# Designing a minibinder for a Chlamydomonadales peptidase A2 domain

The target is a peptidase A2 domain-containing protein from Chlamydomonadales.

Target sequence: MCERLLGELCVRVRVMCRVKIRGNIINVFLLVDTGAPVTEFSPSVFTALGCDAVPVAAMVNLGGYRRTQVRLCDQGEHGNHRDIPILGADFMKRHNCLLQVNYADETVTIRFP

Starting minibinder: MELTQSRRDGRLIITDEDGRVLLEVPADASREEFAAAVRAALARQRAEGMDLDRYLMLGPDNIRGPAIIPE

In silico complex, binder last:
Amino acid sequence: MCERLLGELCVRVRVMCRVKIRGNIINVFLLVDTGAPVTEFSPSVFTALGCDAVPVAAMVNLGGYRRTQVRLCDQGEHGNHRDIPILGADFMKRHNCLLQVNYADETVTIRFP
Amino acid sequence: MELTQSRRDGRLIITDEDGRVLLEVPADASREEFAAAVRAALARQRAEGMDLDRYLMLGPDNIRGPAIIPE
Repeated sequence: MCERLLGELCVRVRVMCRVKIRGNIINVFLLVDTGAPVTEFSPSVFTALGCDAVPVAAMVNLGGYRRTQVRLCDQGEHGNHRDIPILGADFMKRHNCLLQVNYADETVTIRFP
Repeated sequence: MELTQSRRDGRLIITDEDGRVLLEVPADASREEFAAAVRAALARQRAEGMDLDRYLMLGPDNIRGPAIIPE
């Protein structure tokens, strides 16, 4: 029982952030990835934000953090199923985030100071 | 803001640092069920006057691909 939830958390941890750019607002679940140096949006996120042309980089309001730089994620070679937006180490370091995964208690905690 | 995801009785529970439940759903919720629960949670938070610009929520790993929840 606990293994199912914990296994899912051990594989991926997602955070939903409100994303705003020029009056467009969406809510996006981002993969929390301490191994990713930069925060990346998939093309579908930019399209949902109303961008006619998908940019290589943009400054957005992410989770209430204004002027957050995000980049277009690399598409996998054939990776339609890997089109996952990522909350990277750049964001977490800039905002002194704390990510804790407690397997004994089956909990995940993330702090945004 | 601090968010904690835990599991009790087959349900995922998201709480803030004060212990307030922001979301509670079945751990095996479908993408559609999870999205509906998130929309309902956002509607409650809006009605309570919470600052939704700073809304952050943990989500289960059973959601595949980019999960975009429209306003």

All structures and binding changes here are computer predictions, not laboratory measurements.

## The terminal strands and a connecting loop

The predicted verdict on T4R is unchanged binding. Thr4, in the binder's first strand, hydrogen bonds to target Thr109, whereas arginine only grazes Val108 and Thr109. That hydrogen bond appears dispensable, and the starting sequence remains the working design.

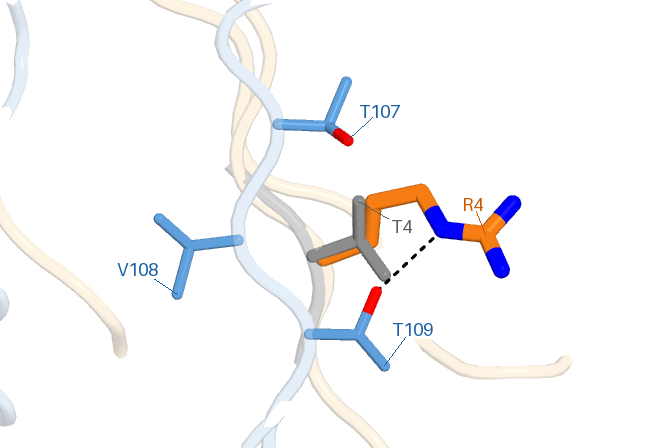
T4R beside target Thr107, Val108 and Thr109, with the old side chain gray, the new one orange and target residues blue. Throughout, dashed lines are the polar contacts of just the one model drawn; a bond that most other predictions lack is treated as absent in the text.

The computed outcome of R64H is no real change in binding. Binder loop residue Arg64 sits near the like charge of target Arg12, and histidine replaces this pairing with a hydrogen bond. The chemistry looks kinder, but some packing is lost elsewhere, and the swap is not kept.

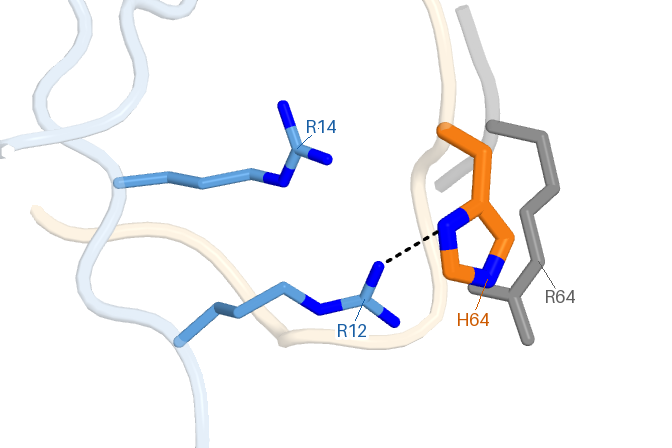
R64H with target Arg12 and Arg14.

The I68V/I69L mutation, in the binder's last strand, is predicted to spare affinity. Valine covers the same target patch as Ile68: Ile26, Val45 and Ala48. Leu69 keeps the backbone pairing with target Asn27 and the packing on Phe29. These conservative swaps change little together, and the working design stands.

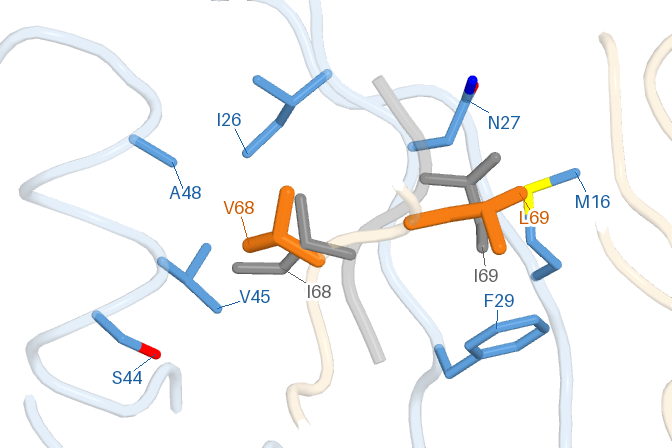
I68V/I69L near target Ile26, Asn27, Phe29, Val45 and Ala48.

## Around target Arg18, Lys20 and Phe29

The modelled verdict on L52Q is unchanged binding. Binder loop residue Leu52 rests against target Arg18 and hydrogen bonds to it through the backbone. Glutamine loses the bond but keeps the packing, so a greasy side chain seems optional here. Leu52 stays.

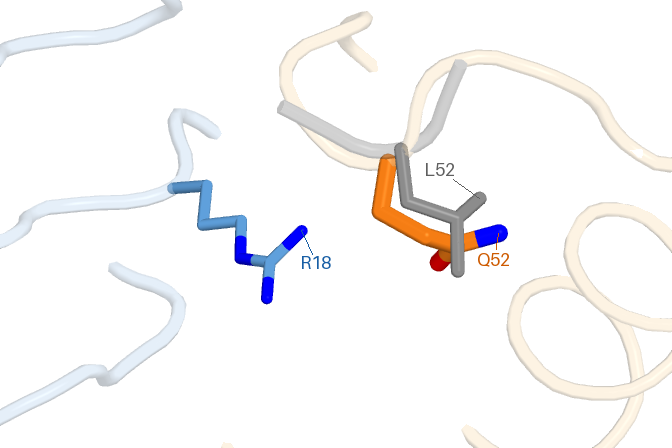
L52Q against target Arg18.

The predicted outcome of D53N is no real change in binding. In the same binder loop, Asp53 forms salt bridges with target Arg18 and Lys20 and pairs with the Gly64 backbone. Asparagine hydrogen bonds to Lys20 and leans on Gly64, suggesting that a neutral polar group can stand in for the charge. Asp53 is retained.

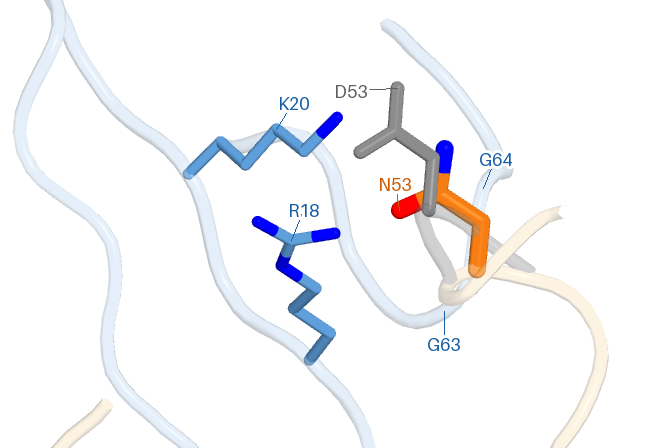
D53N with target Arg18, Lys20 and Gly64.

The A67L mutation is predicted to boost affinity. In the binder's last strand, both alanine and leucine pair with the backbone of target Phe29 and pack against that residue. Binder Val38 now reaches Phe29 too. The larger leucine probably fills out a hydrophobic cluster around the ring, and this mutant becomes the working design.

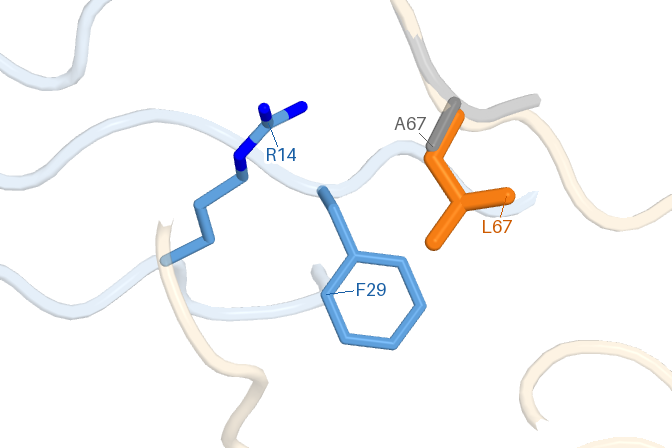
A67L beside target Arg14 and Phe29.

The computed verdict on D53H is reduced binding. Histidine at this binder position packs on target Arg18 and Gly64, but gives up the salt bridges and shifts its backbone pairing from Gly64 to Arg18. Unlike asparagine, it makes no bond to Lys20, which may explain the difference. The swap is dropped.

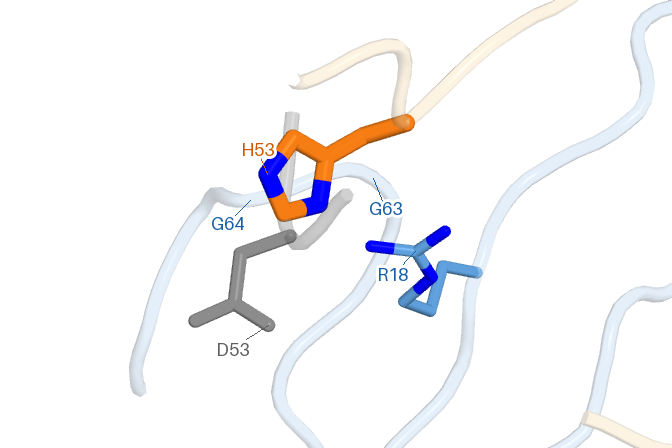
D53H near target Arg18, Gly63 and Gly64, with the old binder overlaid on the new pose.

The predicted outcome of E2L/R54N is a loss of binding. In the binder's first strand, Glu2 lies against target Thr109 and Arg111, while leucine keeps only Thr109. Binder Arg54 hydrogen bonds to the backbone of target Gly63 and packs on Gly64 and Tyr65, a loop that the shorter asparagine scarcely reaches. Either swap could be responsible, and neither is kept.

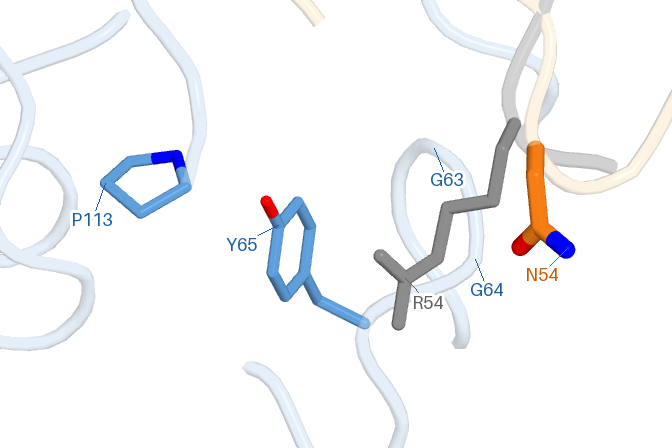
R54N with target Gly63, Gly64, Tyr65 and Pro113.

## The paired strands and the helix

The L58A mutation is expected to compromise affinity. Leu58, in the binder's fourth strand, nestles against target Val13, Val15 and Ile110. Alanine merely brushes Arg12 and Arg14, and is probably too small to cover the hydrophobic patch. Leucine stays.

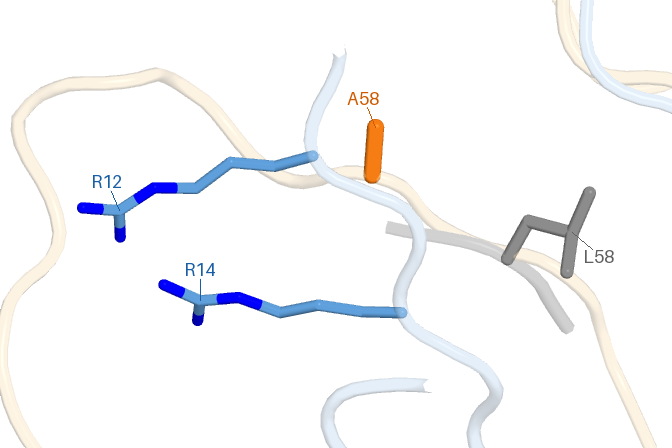
L58A near target Arg12 and Arg14, with the old binder overlaid on the new pose.

The predicted verdict on T4P is sharply reduced binding. Proline makes no steady contact, and the binder shifts, losing Met1's backbone pairing with target Phe112 and Glu2's packing on Thr109 and Arg111. Since arginine is tolerated here, the likely cause is the backbone: proline lacks an amide hydrogen and fits poorly in a β-strand. The mutant is discarded.

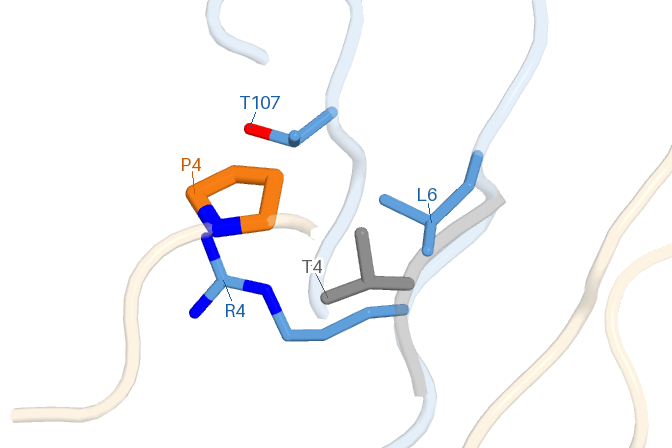
T4P with target Arg4, Leu6 and Thr107, with the old binder overlaid on the new pose.

The modelled outcome of V38K is a loss of binding. From the binder's first helix, Val38 packs on target Met16 and Phe29. Lysine still touches Met16 and hydrogen bonds to its backbone, but leaves Phe29, and binder Leu42 loses its contact with Met16. A charged group seems ill suited to this hydrophobic cluster, so valine remains.

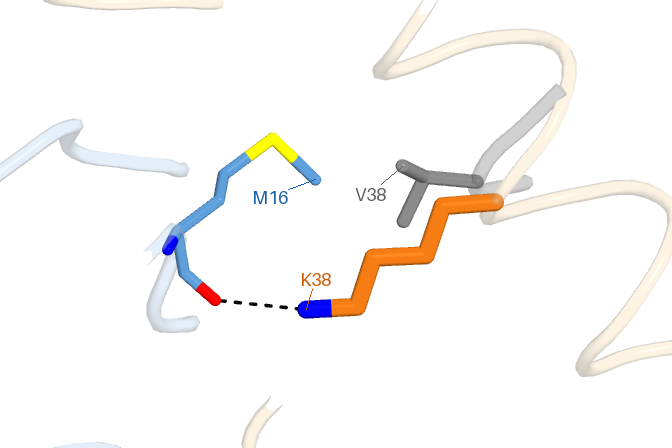
V38K at target Met16, with the old binder overlaid on the new pose.

The L58E mutation is predicted to compromise affinity severely. Glutamate makes a backbone bond with target Arg14 but, like alanine, abandons Val13, Val15 and Ile110. The cost of bringing a charge toward a nonpolar patch may explain the larger penalty. The working design keeps Leu58.

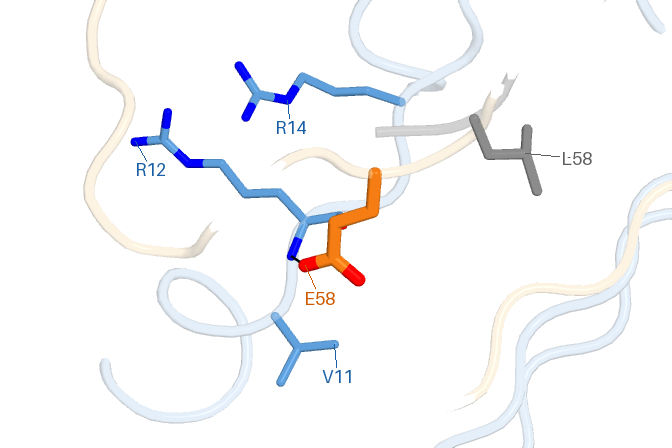
L58E near target Val11, Arg12 and Arg14, with the old binder overlaid on the new pose.

## The binder's loops

The computed verdict on D53E is unchanged binding. Glutamate keeps the salt bridge to target Lys20 and the Gly64 backbone pairing, trading the Arg18 bridge for a hydrogen bond to Asn61. Every tolerated residue at binder position 53 thus bonds to Lys20. With nothing gained, aspartate stays.

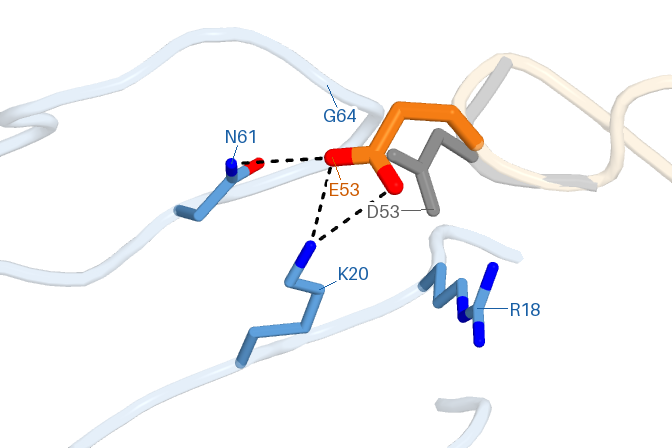
D53E with target Arg18, Lys20, Asn61 and Gly64.

The predicted outcome of P66I is no real change in binding. Binder Pro66 touches target Asp83, whereas isoleucine reaches Ser44 and Val45 on a target helix. Meanwhile binder Ile68 loses Val45 and Ala48, so the new packing may simply replace the old. The swap is not adopted.

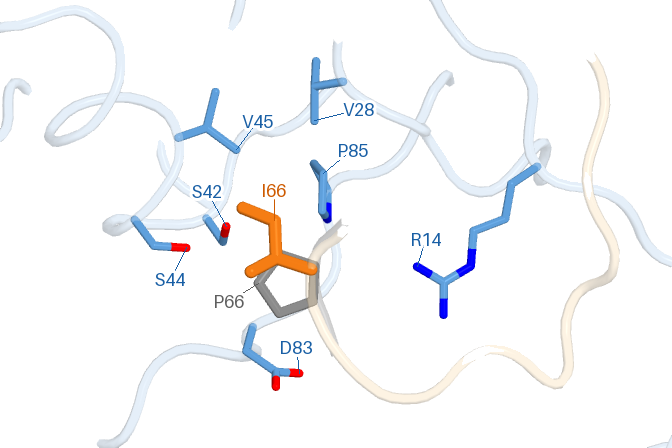
P66I among target Ser44, Val45 and Asp83.

## The edges of the interface

The L3I/I69L mutation is predicted to boost affinity. Binder Ile3 keeps leucine's backbone pairing with target Ile110 and adds side-chain packing there, while binder Glu2 gains a salt bridge to target Arg111. In the last strand, Leu69 stays paired with target Asn27 but loses a further hydrogen bond to it. Isoleucine's branched shape suits strands and may help, but neither swap is tested alone. Both enter the working design.

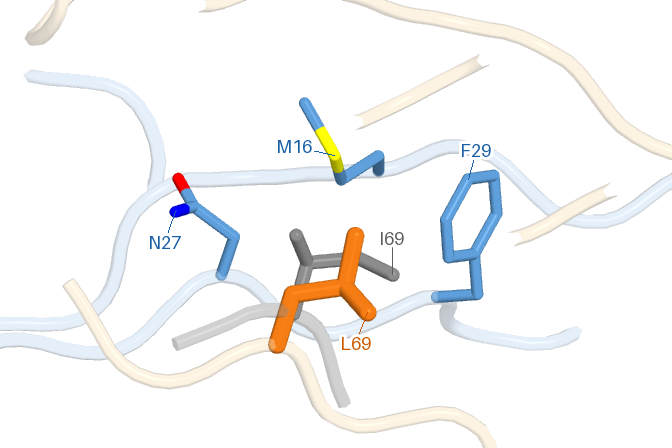
I69L with target Met16, Asn27 and Phe29.

The modelled verdict on I3F is reduced binding. Phenylalanine keeps the backbone pairing with target Ile110 but loses the packing, and binder Arg54 loses contacts with target Gly63, Gly64 and Tyr65. The ring may fit poorly where an aliphatic side chain sits comfortably. Ile3 stays.

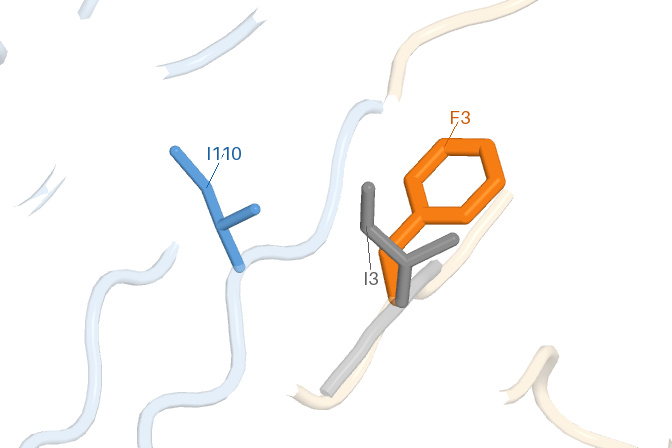
I3F beside target Ile110.

The predicted outcome of Q45A is a gain in binding. Neither glutamine nor alanine at this position in the binder's first helix touches the target steadily, so contacts do not explain the result. Alanine favors helices and might steady the binder's fold. The swap joins the working design.

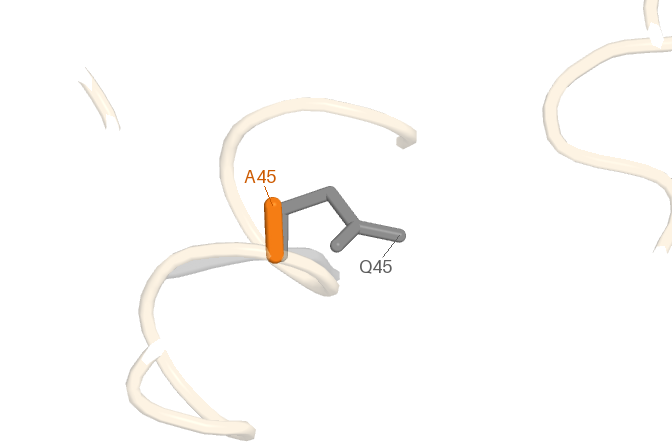
Q45A, with no target residue close enough to be drawn.

The L56F mutation is expected to spare affinity. Binder loop residue Leu56 packs on target Val15 and Phe112, and phenylalanine extends this to Cys17 and Gly63. Binder Val38, however, loses contact with target Met16. A broader local footprint need not improve the whole interface, and leucine is retained.

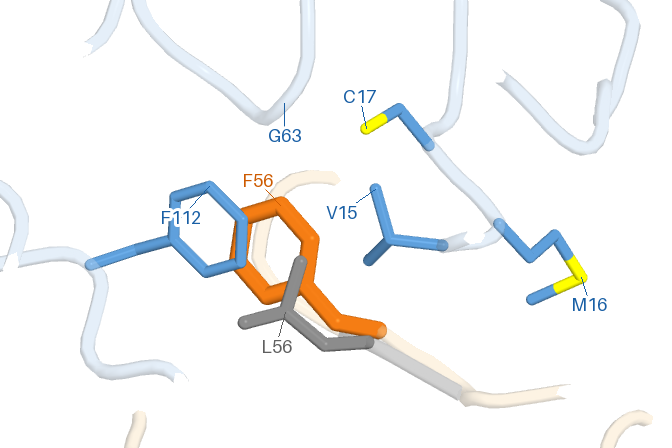
L56F among target Val15, Cys17, Gly63 and Phe112.

## What the target wants from a binder

The best design carries L3I/Q45A/A67L/I69L. It is predicted to bind far better than the starting design, with a confidently modelled interface.

Final minibinder: MEITQSRRDGRLIITDEDGRVLLEVPADASREEFAAAVRAALARARAEGMDLDRYLMLGPDNIRGPLILPE

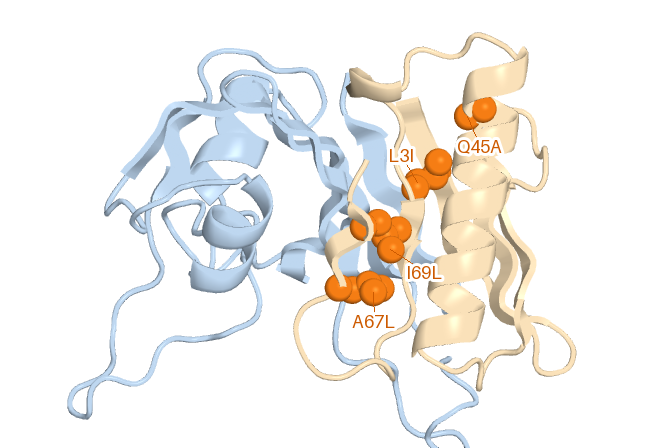
The final complex, with the target pale blue, the binder pale orange and side chains that differ from the start as orange spheres.

The predictions favor a binder that pairs its backbone with the target's strands in three places. Binder residues 1, 3 and 5 meet target Phe112, Ile110 and Val108; residues 57 and 59 meet Met16 and Arg14; and residues 67, 69 and 71 meet Phe29, Asn27 and Ile25.

Around these pairings, the predictions favor aliphatic side chains: binder Leu58 against target Val15 and Ile110, Ile3 against Ile110, Val38 against Met16 and Phe29, and Leu67 against Phe29. Binder position 53 suits an acid or amide that bonds to target Lys20. Glu2 and Arg54 are worth keeping, although their contributions are not separated, and alanine is preferred at 45, away from the target. Binder positions 52, 56, 64 and 66 tolerate the alternatives tried.

The swaps to avoid, by these predictions, are above all proline at binder position 4 and glutamate at 58, followed by alanine at 58, lysine at 38, histidine at 53 and phenylalanine at 3.